Mutational analysis of a nanobody designed against a Pseudomonas acyl-CoA thioesterase

The target, a Pseudomonas acyl-CoA thioesterase or possibly one domain of it, had the sequence: MPDVGGPHIYPVLVLDHNAPPCAHNFEFRPAGGALPFSGAAIPELIVWARHVDAEGVDATVALIALADCVPPGVSACFDTPALFSTVSWAFDLPNPSTVGGWFLIRTFSLKAGNGYSFQSLDVWDESGAQVLTGRQTVAIFI

The starting nanobody had the sequence: DVQLVESGGGLVQPGGSLRLSCAASESIASIYVMAWYRQGPGEQRELVAVILLSGGLSYADSVKGRFTISRDNAKNMVYLLMSNLRPEDTAVYYCNRNNNGPWGQGTQVTVSS

Folding the sequences together gives this model.
């Protein structure tokens, strides 16, 4: 688990017109790595995330939806907004999760090129237990 | 790489105001993200305020309602207007587009009676 402060000390990530429609269901707070579209050298985002309203949603479905909507780590390296789409995702759920609360999410591009990023995606709950770990291939649309 | 020079810090009493300035060596008109960070003694650098080229704004909860970030792309300037300052706002303030650097020297803000 990345060594960061609690979620409430960080600014809310501002979403623009390029954000996927699902982003309105979540609150993201950048806690480490870089900001999306900031021209950073390291393709890493570390964000606190929560559902705005997950009442009645299955805990596993809620977690997967949350993790799928987080910006990819490669977004940190672009100077201007770009669009992304998950092409494939393989993950494990090593510990059970609950609905609600904050999750710490790390996205990190392991390799990118030719319009794709291959990234790691890892999620921890507030206790530091890892609730999801996986790999994604993300398509990049400029 | 864009060089950033922070200024406008100083010693101020609690409840006071300061305006920090960040001068960029190159045009910021195409730079999507500009931000202010701060680092207190013995602490990690923390994100304080963000302004997007689209006009989007965000603030750390501890400064919301007291600090205002703005940018003047024509002058290659980013500003942080700080009001109702508190002792806990004491830090070196940096502007940057991301957390990876390079960092300027920063500008010291000290809030003390």
């Amino acid at each position: 688990m990345p060594d960061v402060g609690g979620p409430h000390i960080y600014p809310v990530l501002v979403l623009d017109h390029n954000a996927p429609p699902c982003a309105h269901n979540f609150e993201f707070r950048p806690a480490g790595g870089a900001l999306p579209f900031s021209g950073a050298a390291i393709p890493e985002l570390i964000v606190w995330a929560r559902h705005v309203d997950a009442e009645g949603v299955d805990a596993t479905v809620a977690l997967i939806a949350l993790a799928d909507c987080v910006p990819p780590g490669v977004s940190a390296c672009f100077d201007t907004p770009a669009l992304f789409s998950t092409v494939s995702w393989a993950f494990d759920l090593p510990n059970p999760s609950t609905v609600g609360g904050w999750f710490l999410i790390r996205t990190f591009s392991l390799k990118a090129g030719n319009g794709y990023s291959f990234q790691s995606l890892d999620v921890w709950d507030e206790s530091g237990a890892q609730v999801l770990t996986g790999r994604q291939t993300v398509a990049i649309f400029i | 790489d864009v060089q950033l020079v922070e200024s406008g810090g100083g010693l101020v009493q609690p409840g006071g105001s300061l305006r920090l300035s960040c001068a960029a060596s190159e045009s910021i008109a195409s730079i999507y993200v500009m931000a202010w960070y701060r680092q207190g003694p013995g602490e990690q650098r923390e994100l304080v305020a963000v302004i997007l080229l689209s006009g989007g704004l965000s603030y750390a909860d501890s400064v919301k309602g007291r600090f205002t970030i703005s940018r003047d792309n024509a002058k290659n300037m980013v500003y942080l207007l700080m009001s109702n300052l508190r002792p806990e706002d004491t830090a070196v303030y940096y502007c940057n587009r991301n957390n990876n650097g390079p960092w300027g020297q920063g500008t010291q803000v000290t809030v003390s009676s």

The site combined an N-terminal stretch of the target, from Pro11 to Asp16, with a largely nonpolar segment running from Arg29 to Ile42 and a loop bearing Asp79 and Pro81. Residues were numbered sequentially along each chain, without an antibody numbering scheme. All structures and binding outcomes were predicted by computation, and none was tested experimentally. Each variant was built on the current lead, initially the starting design, and compared with it.

The first variant combined S30Q and Y32F in CDR1. The binder's Ser30 had grazed target Asp79 and Thr80, while Tyr32 had hydrogen-bonded to Asp16 and packed against Phe37 and Pro81. With these mutations, predicted binding weakened sharply. No reliable pose emerged. Phenylalanine lacks the hydroxyl that could bond to Asp16, a plausible cause, although this pair did not separate it from S30Q.

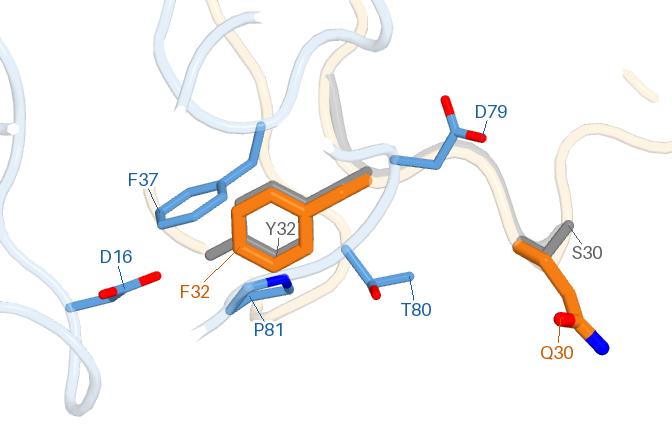
S30Q and Y32F near target Asp16, Phe37, Asp79 and Pro81, with old side chains in gray, new ones in orange and target residues in blue. Throughout, dashed lines are the polar contacts of just the one model drawn; the description keeps to bonds found in a majority of the models.

N100Q lengthened a CDR3 amide that had lightly touched target Gly33, Ala34 and Ala40 to Ile42. Computationally, this variant bound far less favorably than the current lead. It could not be placed with confidence, and the sparse original contacts did not explain such sensitivity to one added methylene.

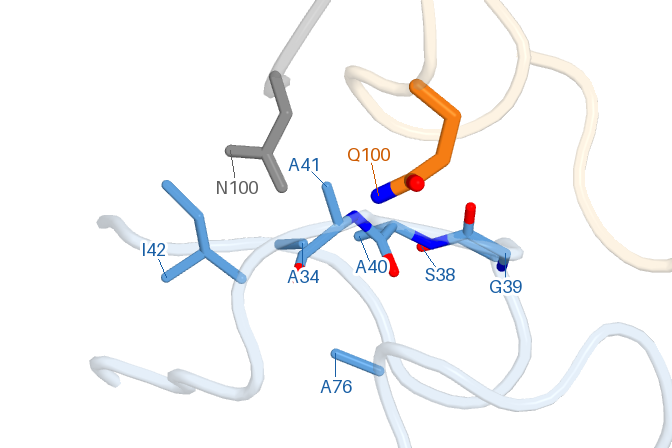
N100Q superimposed on the earlier pose, near target Ala34, Ala40, Ala41 and Ile42.

L57I and Y59L altered CDR2, where Leu57 had brushed target Val14 and Tyr59 had brushed Pro11 and Val12. The prediction was that binding rose, and this variant became the current lead. Ile57 still only grazed Val14, Leu59 grazed Pro11, and framework Leu47 lost its packing on target Leu35. These contacts did not account for the gain, which may have reflected the conformation of CDR2.

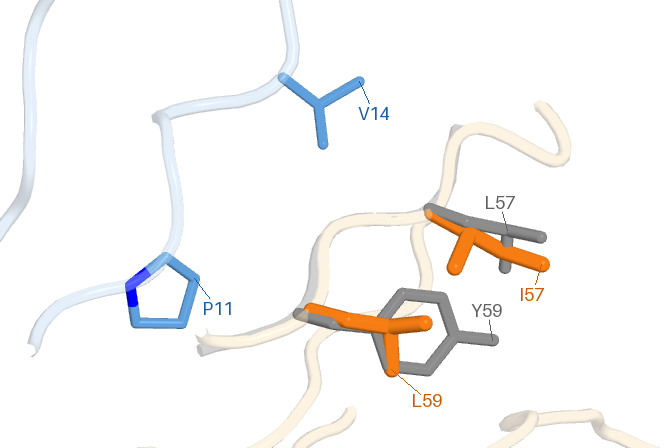
L57I and Y59L beside target Pro11 and Val14.

Y32F was next paired with S58M. In the current lead, Tyr32 hydrogen-bonded to target Asp16 and Asn18 while packing on Phe37 and Pro81, and Ser58 in CDR2 bonded to the backbone of Val12. The outcome was a large loss of predicted binding, with no dependable pose. Each mutation removed a bonding hydroxyl, so either could have been responsible.

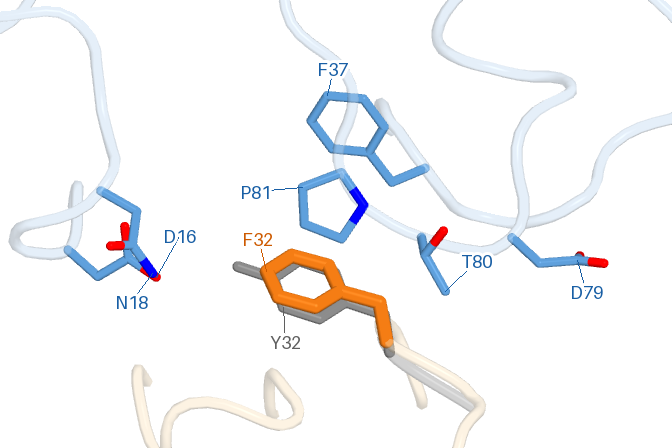
Y32F near target Asp16, Asn18, Phe37 and Pro81.

S30R and N100F replaced two marginal contacts, those of Ser30 with target Asp79 and of Asn100 with Gly33, Ala34 and Ala40 to Ile42. Modelled binding with this pair worsened. Arg30 found no stable partner despite the nearby carboxylate, whereas Phe100 packed against Gly33, Ala34, Ala40 and Ile42. Added nonpolar contact was thus insufficient, though the cost could have come from either position.

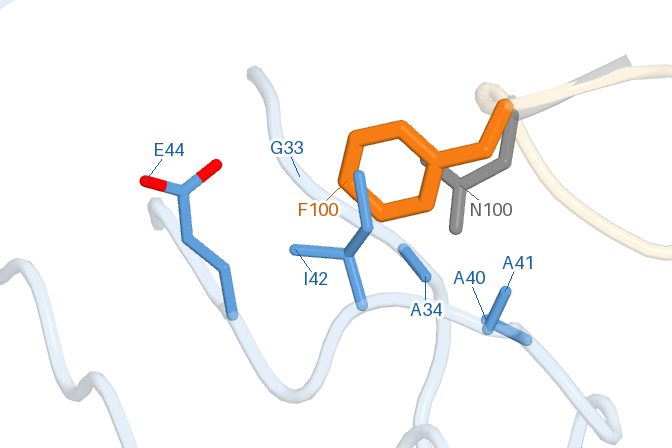
N100F among target Gly33, Ala34, Ala40 and Ile42.

N99R and N100Q changed adjacent CDR3 residues. Asn99 now only skimmed target Gly32 and Gly33, and Asn100 retained its loose contacts around Ala34 and Ala40. The predicted consequence was strengthened binding, and both mutations entered the current lead. Arg99 lay against the two glycines, while Gln100 packed on Ala34, Ala40 and Ile42 and hydrogen-bonded to the backbone of Ala41 and Ile42. The binder's Val50 lost its packing on Leu35. Glutamine's reach probably suited a surface whose polar partners were main-chain groups. Since N100Q alone had fared badly in the starting design, any benefit apparently depended on Arg99, the earlier CDR2 mutations, or both.

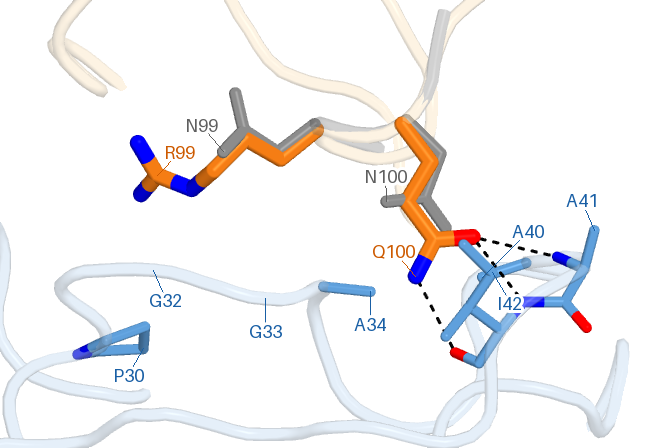
N99R and N100Q with target Gly32, Gly33, Ala34, Ala40, Ala41 and Ile42.

G56N added a side chain to a CDR2 position that had made only slight contact with target Val14. With G56N, predicted binding improved, and the mutation was carried forward. Asn56 hydrogen-bonded to the backbone of Leu15. Elsewhere, the binder's Val50 gained packing on Val14 and Asn98 on Ser38, while Tyr32 lost its bond to Asn18 and Ser54 gave up its bond and packing with Asp16. The new backbone bond and the adjusted packing presumably outweighed those losses.

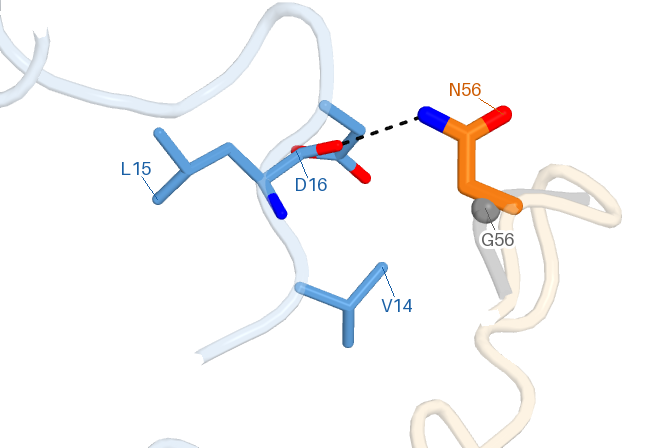
G56N beside target Val14, Leu15 and Asp16.

L52F and S58G both lay in CDR2, where Leu52 had packed on target Val14 and Asp16 and Ser58 had bonded to the Val12 backbone. In the calculation, this variant compared very unfavorably with the current lead. Phe52 packed on Leu13 instead, and Gly58 merely brushed Pro11 and Val12. Binder residues Val33, Leu47 and Asn56 gained packing on Leu35, Pro30 and Val14, respectively, but Val50 left Val14 and Gln100 left Ala34. The larger ring, the missing hydroxyl or both had probably disturbed the fit along the N-terminal stretch.

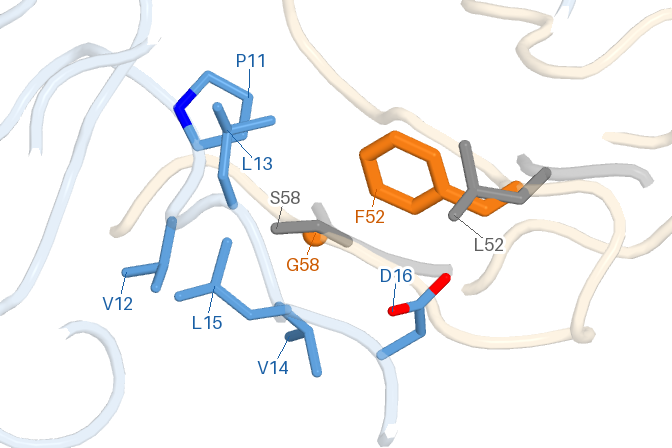
L52F and S58G along target Pro11 to Asp16.

S54T and L59A affected CDR2 residues at the margin of the interface, Ser54 grazing target Asp16 and Leu59 grazing Pro11. Here the prediction was that binding fell steeply. No credible pose was obtained. Such light contacts offered little explanation, although branching at position 54 or lost bulk at 59 might have reshaped CDR2.

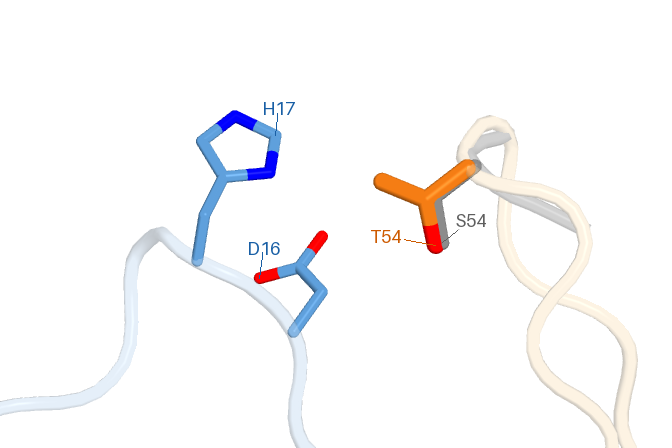
S54T superimposed on the earlier pose, near target Asp16 and His17.

V33Q and R97L changed two residues facing target Ser38. Val33 in CDR1 had packed against it, while Arg97 in CDR3 had bonded to its backbone and formed a salt bridge with Asp79. The computed outcome was a severe loss of binding, without a well-defined pose. Leucine could supply neither of arginine's polar interactions, and glutamine put a longer, polar group at a packing position. Their separate costs remained unknown.

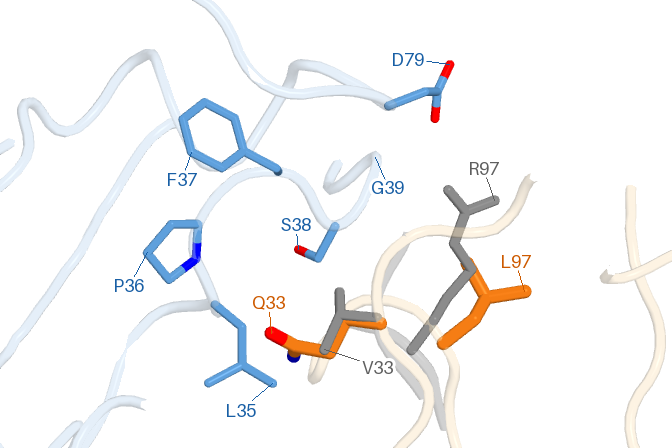
V33Q and R97L superimposed on the earlier pose, near target Leu35, Phe37, Ser38 and Asp79.

V50R and S54D introduced charges into CDR2, where Val50 had packed on target Val14 and Ser54 had lain lightly against Asp16. Predicted binding with these mutations worsened greatly, and the binder could not be reliably positioned. Arginine may have been too large and polar for the surface around Val14, and aspartate may have been repelled by Asp16.

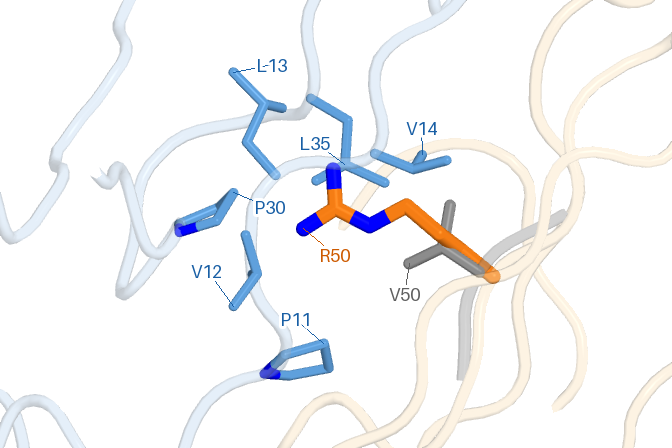
V50R superimposed on the earlier pose, near target Pro11, Val14, Pro30 and Leu35.

Y32F was then made alone, at the tyrosine that bonded to target Asp16 and packed on Phe37 and Pro81. The modelled consequence was greatly weakened binding. Phe32 packed against Pro30 and Leu35, away from its former partners. Because only the hydroxyl had been removed, its bond to Asp16 probably helped hold the ring in place, and its loss may also have explained the earlier variants containing Y32F.

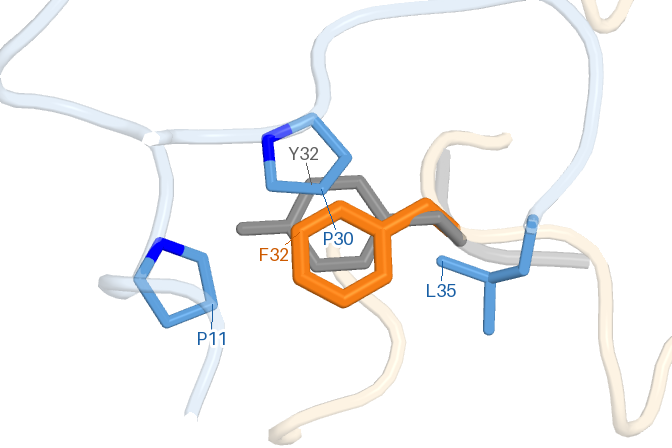
Y32F with the two binders superimposed, near target Pro11, Pro30 and Leu35.

R99G and Q100I revisited CDR3. Arg99 had rested on target Gly32, and Gln100 had packed on Ala34, Ala40 and Ile42 while bonding to the backbone of Ala41 and Ile42. With this pair, predicted binding weakened. The binder adopted a different pose, in which Gly99 made a main-chain hydrogen bond with Asp3 and Ile100 packed on Pro2 and Arg106. Losing the arginine's packing, the glutamine's amide or both may have released CDR3 from its site.

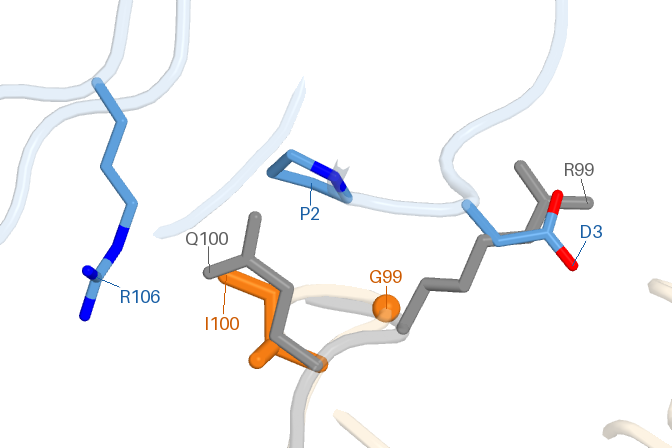
R99G and Q100I with the two binders superimposed, near target Pro2, Asp3 and Arg106.

M34L and S58W replaced Met34, a CDR1 residue with no persistent target contact, and Ser58, the partner of the target's Val12 backbone. Computationally, this variant bound much less favorably than the current lead and gave no trustworthy pose. Tryptophan probably could not reproduce serine's short-range bond. Methionine, glycine and tryptophan at position 58 had all accompanied large predicted losses, though always with a second mutation.

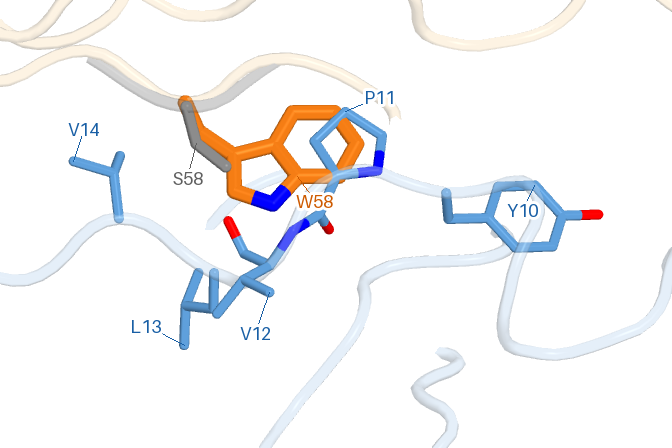
S58W superimposed on the earlier pose, along target Tyr10 to Val14.

Y32R and L59P replaced Tyr32, with its contacts to target Asp16, Phe37 and Pro81, and Leu59, which touched Pro11 only lightly. The prediction was that binding dropped markedly, and no pose was assigned with confidence. Arginine could in principle pair with Asp16 but lacked the aromatic ring, while proline may have distorted the backbone next to Ser58.

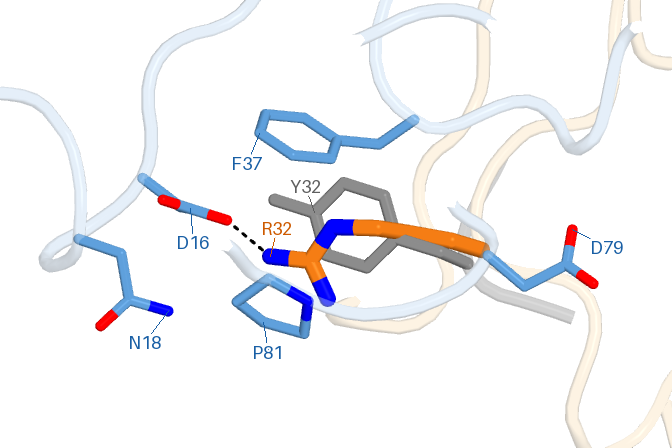
Y32R near target Asp16, Asn18, Phe37 and Pro81.

The best design overall carried G56N, L57I, Y59L, N99R and N100Q. It had a confidently modelled interface and far better predicted binding than the starting design. Its sequence was: DVQLVESGGGLVQPGGSLRLSCAASESIASIYVMAWYRQGPGEQRELVAVILLSGNISLADSVKGRFTISRDNAKNMVYLLMSNLRPEDTAVYYCNRNRQGPWGQGTQVTVSS

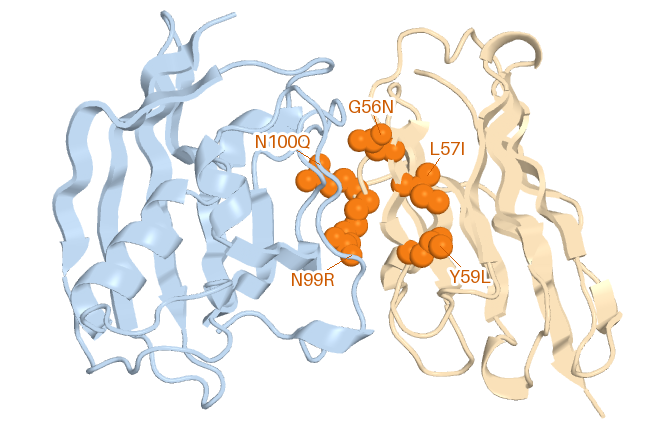
The final complex, with the target in pale blue, the binder in pale orange and side chains that differ from the start as orange spheres.

Taken together, the predictions favored a binder that matched the target's exposed backbone with polar side chains of suitable length: Asn56 for Leu15, Ser58 for Val12, and Gln100, in the company of Arg99 and the revised CDR2, for Ala41 and Ile42. The clearest preference was for tyrosine at binder position 32, offering a hydroxyl to target Asp16 and a ring to Phe37 and Pro81. The favored interface also kept salt bridges from Arg97 to target Asp79 and from framework Asp61 to target Arg29, the latter never varied. Compact nonpolar side chains supplied much of the packing, with binder Val50 and Leu52 on Val14, Leu47 and Ala60 on Pro11, and Val33 on Ser38.

The predictions argued most directly against removing the Tyr32 hydroxyl. On the weaker evidence of paired mutations, they also disfavored replacing Ser58 or Arg97, placing bulk or charge against target Val14, setting an acid beside Asp16, putting alanine or proline at position 59, and using a purely hydrophobic side chain at position 100.